# Design review: a nanobody against a Phaeobacter ABM domain-containing protein

The starting design was a nanobody (VHH) modeled against a largely helical face of an ABM domain-containing protein from Phaeobacter.

Target sequence: MTHTPEKEAVIVTVKAVPSLFDELAAATQAMMPETREFPGCIEAHLLLAPEREEMVIFQIWESSEAQSAYLTWRAERGDFERLGELIHDEQIFRTYTLG

Starting design: QVQLQESGGGLVQPGGSLRLSCAASGFTFSDYPISWVRQAPGEGREWVSPISSSGSFTYYADSVKGRFTIARDNVKNTLYLLMDSLKSDDTAVYYCARVDLSDRRNLFKPPKGVWGQGTQVTVSS

Predicted structure:
Amino acid sequence: MTHTPEKEAVIVTVKAVPSLFDELAAATQAMMPETREFPGCIEAHLLLAPEREEMVIFQIWESSEAQSAYLTWRAERGDFERLGELIHDEQIFRTYTLG
Amino acid sequence: QVQLQESGGGLVQPGGSLRLSCAASGFTFSDYPISWVRQAPGEGREWVSPISSSGSFTYYADSVKGRFTIARDNVKNTLYLLMDSLKSDDTAVYYCARVDLSDRRNLFKPPKGVWGQGTQVTVSS
């Protein structure tokens, strides 16, 4: 039996400033190709509910280690920070193991 | 108390090589991803390469891919950047950086981070 790191799913729920949802969604969508290329990313999706100004970033990672390296890289670059003016409240960040 | 100290910079000719080191103290080094970041005079920061906590996952900016190698030694609490085929565009102060993401409710705000003082790399003919 080979040792395999436990895969990790990530759900980030984000509420947009009401008039800025389309801008937030477009900017986030533009980040997705680079996310998918980051080592250890299995899947990355953007889920949209414009009627309530909400989007969800959904990702699956090979391990929590890969996901942590990815978030560190994004945070250091300020990639999510530059979107801060477009969101209304704090985002909700949750991680899960795949069942 | 958390400290990062870079060393190994210097003056080199184009095509030359350098190895940078970053000594870490005051925290459990092996628990954190760490990055090399550089800043040329009058320019913004460029994130050169992150490395995951165990070292199993690395990524490189397109400007350095194939020429630079990031590595870490979790026994010695040291981060390295091996730089080959150096170009004048690589002239910058190089920093190692650790970002604290323990409070992920602040993902869209400026991250808290620890930076070293930097080490100067100058590539000049």
């Amino acid at each position: 039996m080979t040792h395999t790191p436990e895969k990790e799913a990530v759900i980030v729920t984000v509420k947009a400033v009401p008039s800025l949802f389309d801008e937030l969604a477009a900017a986030t969508q533009a980040m997705m190709p680079e996310t998918r290329e980051f080592p250890g990313c299995i899947e990355a999706h953007l889920l949209l509910a414009p009627e309530r100004e909400e989007m969800v970033i959904f990702q699956i990672w090979e391990s929590s280690e890969a996901q942590s390296a990815y978030l560190t890289w994004r945070a250091e670059r300020g990639d999510f920070e530059r979107l801060g003016e477009l969101i209304h409240d704090e985002q909700i960040f949750r991680t899960y193991t795949l069942g | 108390q958390v400290q990062l100290q870079e060393s190994g910079g210097g003056l080199v000719q184009p095509g030359g090589s350098l190895r940078l080191s970053c000594a870490a103290s005051g925290f459990t080094f092996s628990d954190y991803p760490i990055s090399w970041v550089r800043q040329a005079p009058g320019e913004g920061r460029e994130w050169v390469s992150p490395i995951s906590s165990s070292g199993s996952f690395t990524y490189y900016a397109d400007s350095v891919k194939g020429r630079f190698t990031i590595a870490r030694d979790n026994v010695k609490n040291t981060l390295y950047l091996l730089m080959d085929s150096l170009k004048s565009d690589d002239t910058a102060v190089y920093y190692c950086a650790r970002v604290d993401l323990s409070d992920r409710r602040n993902l869209f705000k400026p991250p808290k981070g620890v930076w070293g003082q930097g080490t100067q790399v100058t590539v000049s003919s």

All structures and binding effects described here were computed, and none was tested experimentally. Residues are numbered sequentially along each chain, without an antibody numbering scheme.

In the binder's CDR2, Ser52, Ser53 and Ser54 hydrogen-bonded to target Glu65, while Pro50, Phe57 and Tyr59 covered a patch that included target Phe38, Pro39 and Trp73. From CDR1, Pro33 rested on target Ser68, Ala69 and Thr72, and Ser35 hydrogen-bonded to target Glu76. CDR3 laid Leu101, Leu107 and Phe108 across a hydrophobic surface around target Leu71 and Phe80.

Each variant was made from, and compared with, the best design so far, called the template.

## 1. Y59R

Y59R was predicted to compromise binding. The binder's Tyr59 had lain against target Phe38, Pro39 and Trp73, and with arginine there the complex could not be modeled reliably. A flexible, charged side chain was probably a poor replacement for a ring on this nonpolar patch.

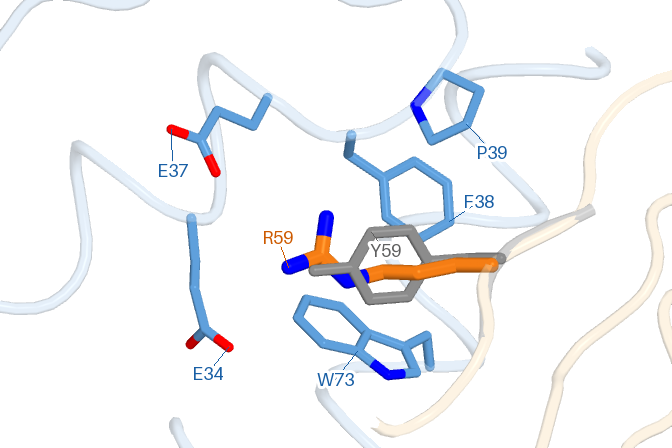
Y59R, with the old side chain in gray, the new one in orange and target residues, including Phe38, Pro39 and Trp73, in blue. These views use one predicted model apiece and draw its polar contacts as dashes; the text counts only contacts that most of the models share.

## 2. R105K

Predicted binding stayed about where it was with R105K, and the template was kept. The binder's Arg105 had hydrogen-bonded to target Gln91 through backbone, whereas lysine only grazed target Glu90 and Gln91. Neither that bond nor the guanidinium group appeared essential.

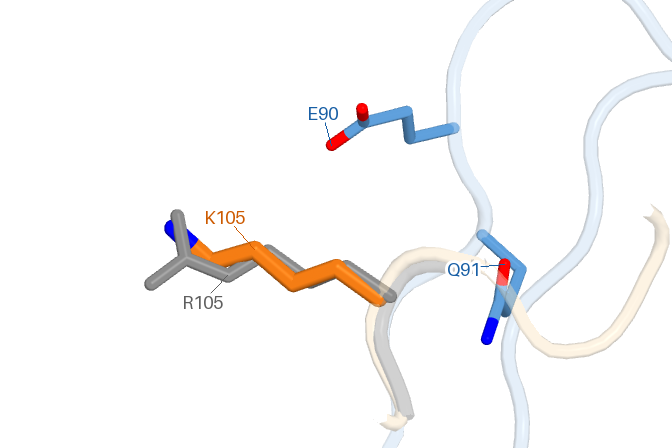
R105K beside target Glu90 and Gln91.

## 3. F29I

According to the model, F29I likely diminished binding. The binder's Phe29 had no lasting contact with the target, and the variant's placement was uncertain, so contacts did not explain the loss. This phenylalanine commonly anchors CDR1 against the nanobody core, a job isoleucine may have done less well.

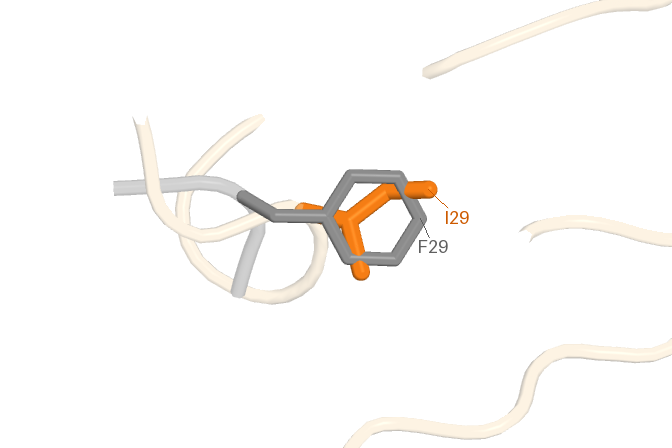
F29I overlaid on the template's pose, with no target residue near enough to draw.

## 4. S52N

With S52N introduced, computed affinity fell sharply. The binder's Ser52 had sat against target Glu65 and hydrogen-bonded to it, and the variant found no dependable fit. Asparagine can also donate hydrogen bonds, so its greater size or different geometry was the likelier problem.

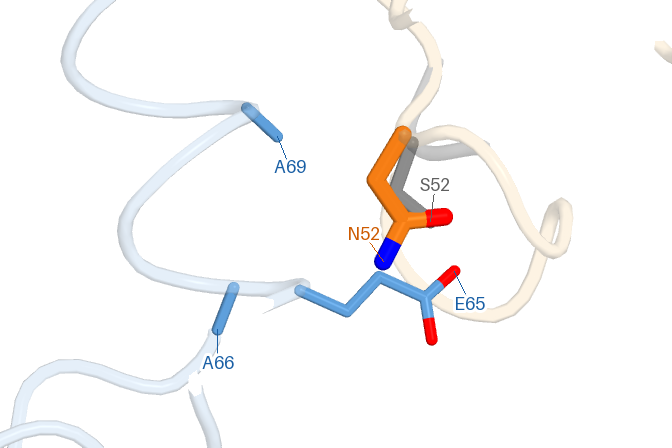
S52N overlaid on the template's pose, near target Glu65, Ala66 and Ala69.

## 5. P111S

Making P111S was expected to weaken binding. The binder's Pro111 had touched target Ala75, while the serine variant could not be placed with confidence. Proline offers both a nonpolar surface and a constrained backbone, and losing either could have unsettled CDR3.

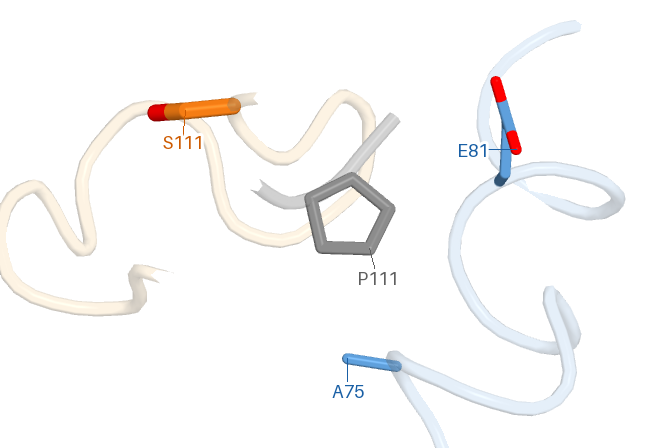
P111S near target Ala75 and Glu81.

## 6. P110N

Modeled binding hardly moved with P110N, which was not carried forward. Asparagine leaned on target Glu81 as proline had, although the binder's neighboring Pro111 lost contact with target Ala75. That this cost so little hinted that Pro111 mattered more for loop shape than for that contact.

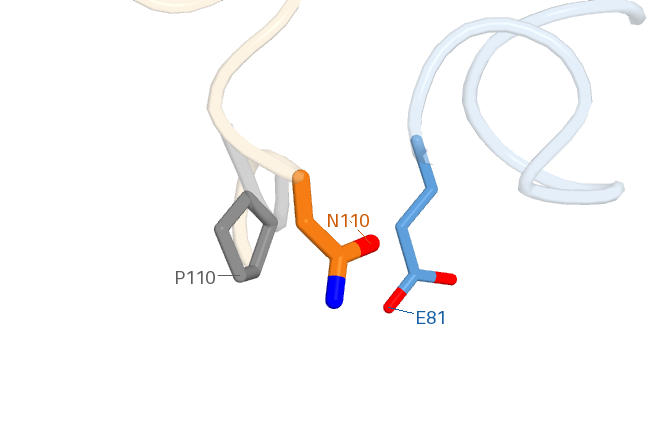
P110N beside target Glu81.

## 7. F57Y

By the model's account, F57Y likely enhanced binding greatly, and the variant became the template. Tyrosine kept the ring's contacts with target Pro39, Gly40, Glu65 and Ala66 and added hydrogen bonds to target Glu62 and Ser63. Its hydroxyl, the only chemical difference, probably earned the gain by reaching this polar loop while the packing stayed intact.

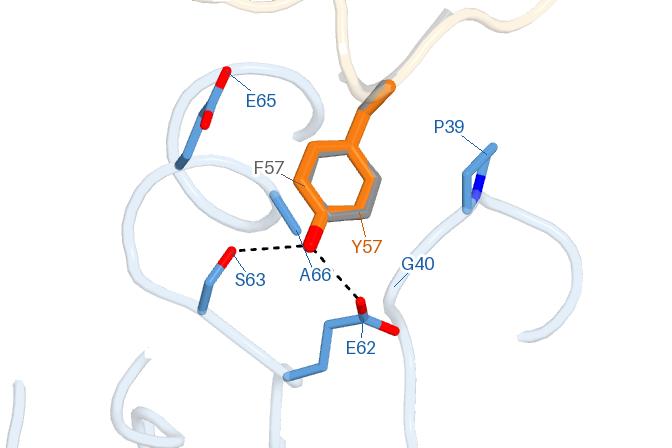
F57Y among target Pro39, Gly40, Glu62, Ser63, Glu65 and Ala66.

## 8. S53R + P110K

With S53R + P110K introduced, predicted affinity rose, and both substitutions entered the template. The binder's Arg53 retained the backbone hydrogen bond to target Glu65, packed against that residue and gained a hydrogen bond to target Ser64. In CDR3, Lys110 stayed against target Glu81, and Leu101 reached target Ala75. Both new positive charges lay beside glutamates, which plausibly helped, but neither substitution was tested alone.

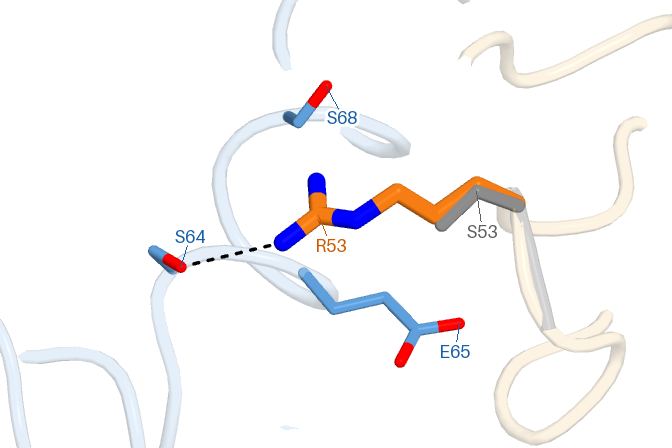
S53R beside target Ser64, Glu65 and Ser68.

## 9. S52R

S52R was predicted to compromise binding severely. The serine's hydrogen bond to target Glu65 was given up, and no credible binding arrangement emerged. Although arginine's charge would suit a glutamate, there was apparently too little room at binder position 52, as asparagine had also suggested.

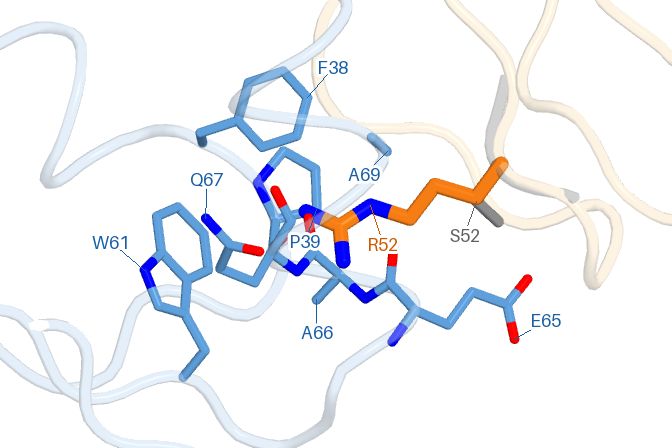
S52R overlaid on the template's pose, with target residues including Phe38, Glu65, Ala66 and Ala69.

## 10. N106F + K110G

Computed binding stayed roughly level with N106F + K110G, so the template stood. The binder's Asn106 had only brushed target Gln91, and phenylalanine found no consistent partner. Glycine gave up most of the contact with target Glu81, while the binder's Phe108 and Pro111 parted from target Val14 and Ala75, respectively. These contacts seemed dispensable, unless the two substitutions offset each other.

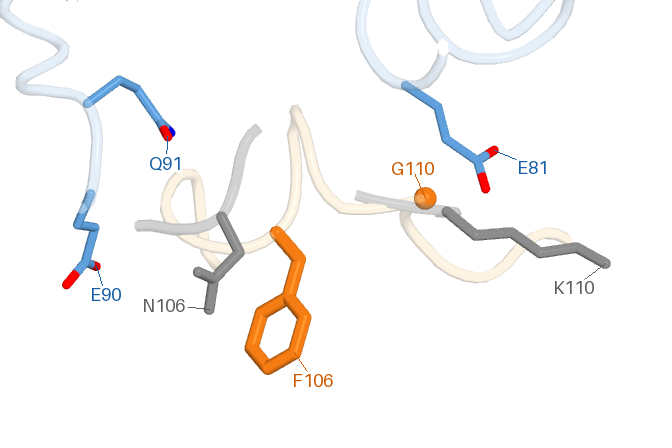
N106F + K110G with target Glu81, Glu90 and Gln91.

## 11. P33Y + S52R

The model indicated that P33Y + S52R likely diminished binding greatly. The binder's Pro33 had fitted against target Ser68, Ala69 and Thr72, and its Ser52 against target Glu65, but the variant had no trustworthy pose. S52R alone had already caused a large loss, so the effect of tyrosine could not be judged.

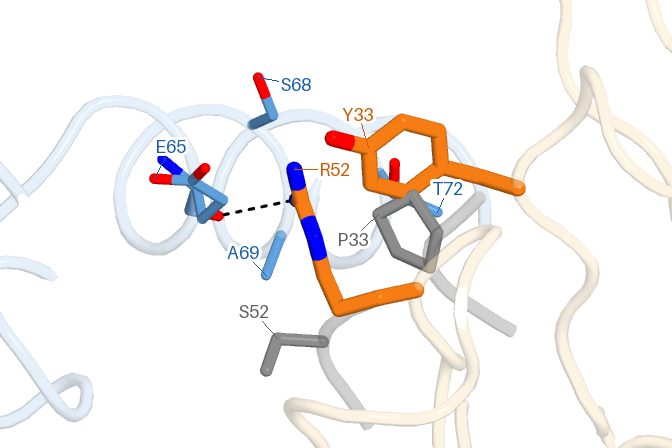
P33Y + S52R near target Glu65, Ser68, Ala69 and Thr72.

## 12. R53D + R104Y

With R53D + R104Y in place, modeled affinity fell. The binder's Asp53 lost the hydrogen bond to target Ser64 and set a negative charge against target Glu65. Its Tyr104 preserved arginine's contacts with target Leu71, Phe93 and Gln91, although binder Leu107 slipped off Leu71. Charge repulsion was a reasonable explanation, but a cost from the tyrosine could not be excluded.

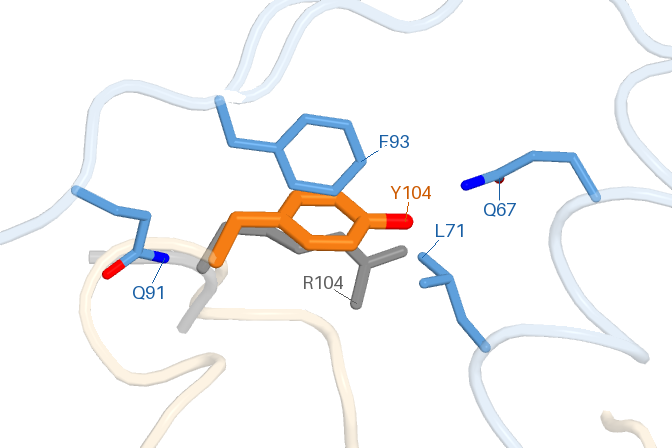
R104Y among target Gln67, Leu71, Gln91 and Phe93.

## 13. G113I

Making G113I was expected to improve binding, and this variant became the template. Glycine had made no persistent target contact, and isoleucine only skimmed target Ala75 and Glu76. Elsewhere, binder Val37 met target Glu76, binder Val99 shifted from target Glu76 to Ala75, and binder Leu101 from target Ala75 to Ser68. Binder Arg53 lost its backbone hydrogen bond to target Glu65. The benefit may therefore have been indirect, with a branched side chain bracing the base of CDR3.

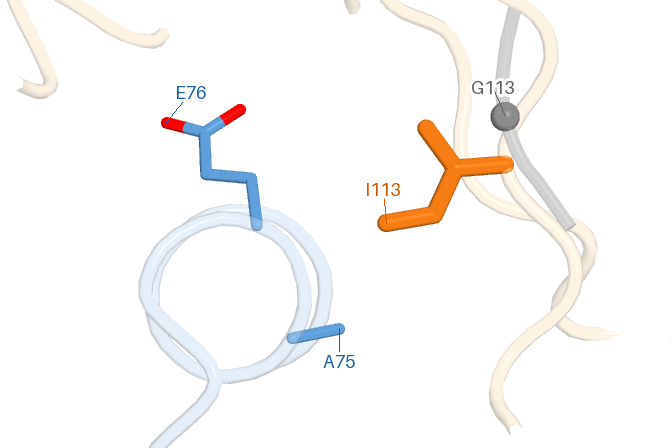
G113I near target Ala75 and Glu76.

## 14. S35T + Y57R

Predicted binding went down steeply with S35T + Y57R. The binder's Ser35 had hydrogen-bonded to target Glu76, and its Tyr57 to target Glu62 and Ser63, but the variant's interface was left unresolved. Losing the tyrosine's ring and hydroxyl was a plausible cause, though threonine's extra methyl group may also have interfered.

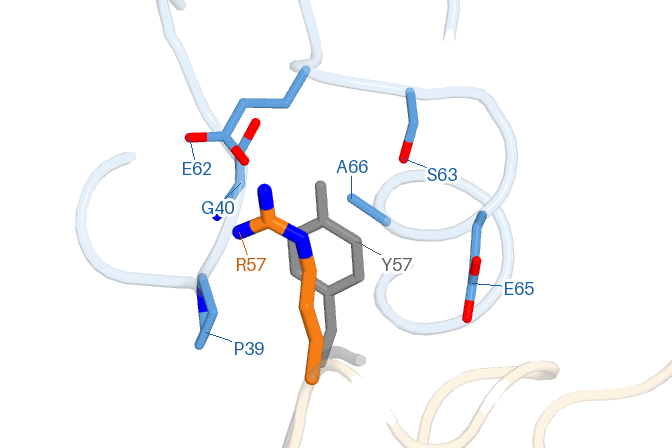
Y57R overlaid on the template's pose, with target residues including Pro39, Glu62, Ser63 and Glu65.

## 15. S56D

According to the model, S56D likely had little effect on binding, and it was not adopted. The binder's Ser56 had made only glancing contact with target Glu65, and aspartate brought a like charge close to it. Exposure to solvent at the interface rim may have softened the repulsion.

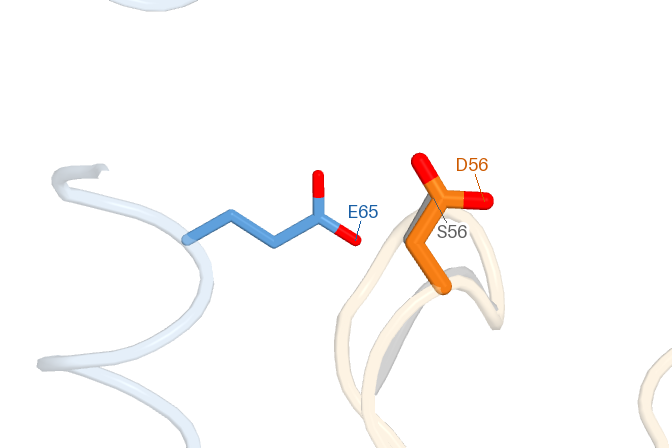
S56D beside target Glu65.

## 16. S52R

With S52R introduced into the template that now carried Ile113, computed affinity again fell sharply. Serine's close contact with target Glu65 gave way to a poorly defined complex. The change in CDR3 had evidently done nothing to accommodate arginine in CDR2.

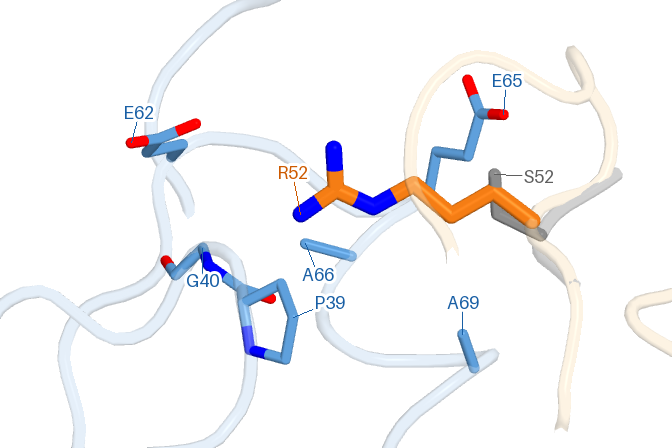
S52R overlaid on the template's pose, with target residues including Glu62, Glu65, Ala66 and Ala69.

## 17. S52T + I113L

S52T + I113L was predicted to impair binding badly. The binder's Ser52 had bonded to target Glu65 and its Ile113 had lightly touched target Ala75 and Glu76, while the new contacts could not be established. Threonine keeps a hydroxyl, so even an added methyl group may have crowded position 52, although leucine could have shared the blame.

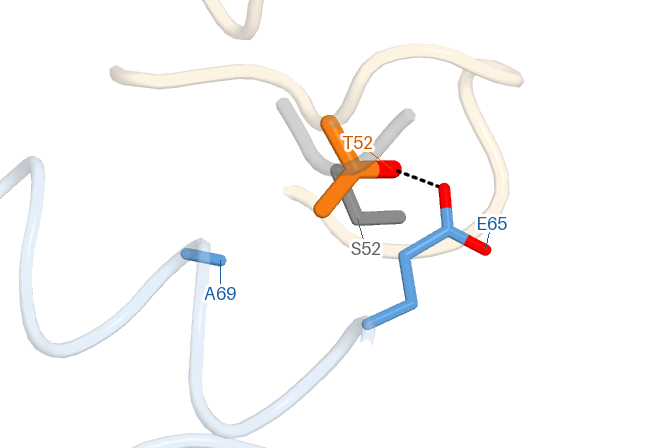
S52T near target Glu65 and Ala69.

## 18. P50F

Modeled binding dropped a long way with P50F. The binder's Pro50 had nestled against target Phe38 and Trp73. Phenylalanine lay instead on target Ser68, Ala69 and Thr72, the very residues that binder Pro33 lost, suggesting that the large ring displaced it. New contacts from binder Ala97 and Val99 to target Glu76, and a bond between the backbones of binder Arg105 and target Gln91, did not compensate.

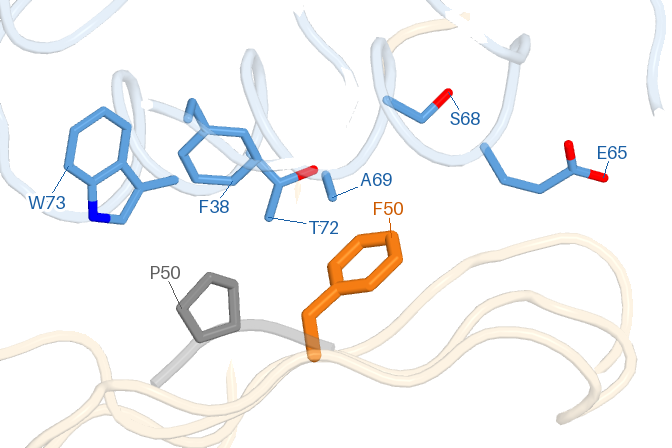
P50F among target Phe38, Glu65, Ser68, Ala69, Thr72 and Trp73.

## The highest-ranked design

The best design carried S53R + F57Y + P110K + G113I. It was predicted to bind far better than the starting design, and its interface was modeled with confidence.

Final design: QVQLQESGGGLVQPGGSLRLSCAASGFTFSDYPISWVRQAPGEGREWVSPISRSGSYTYYADSVKGRFTIARDNVKNTLYLLMDSLKSDDTAVYYCARVDLSDRRNLFKKPKIVWGQGTQVTVSS

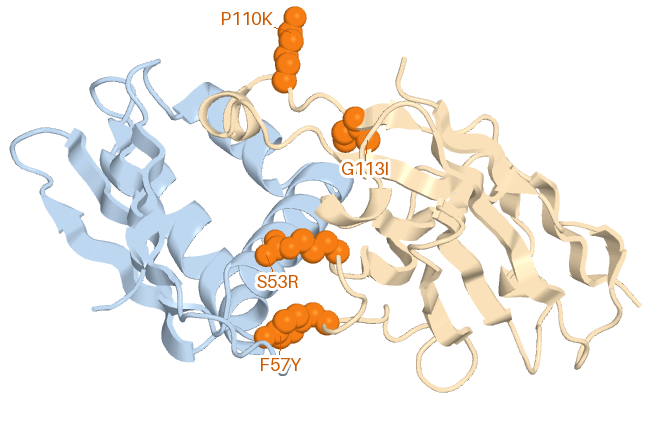
The final complex, with the target in pale blue, the binder in pale orange and the side chains that differ from the start as orange spheres.

## What this target wants from a binder

The predictions favored a CDR2 closely matched to the target's polar stretch from Glu62 to Glu65. Tyrosine at binder position 57 was the clearest preference, combining ring packing with hydrogen bonds. Binder Ser52 and Ser54 held target Glu65, and arginine suited position 53, although its gain was seen only together with Lys110. Beside these, compact Pro50 and aromatic Tyr59 were preferred over the alternatives tried against target Phe38 and Trp73.

Along the target helix, the favored design kept binder Pro33 and Ser35, and its Leu101, Leu107 and Phe108 covered the hydrophobic surface around target Leu71 and Phe80, though none of these was varied alone. The predictions also favored binder Phe29, Pro111 and Ile113, possibly as supports for the loops. Binder positions 56, 105, 106 and 110 tolerated the substitutions tried.

Above all, the predictions argued against enlarging binder residues 50 and 52. They also disfavored arginine in place of Tyr59 and, on the weaker evidence of paired substitutions, arginine at position 57 and aspartate at position 53. Although this face of the target was rich in glutamate, positive charge appeared useful only where it had room and left the existing packing intact.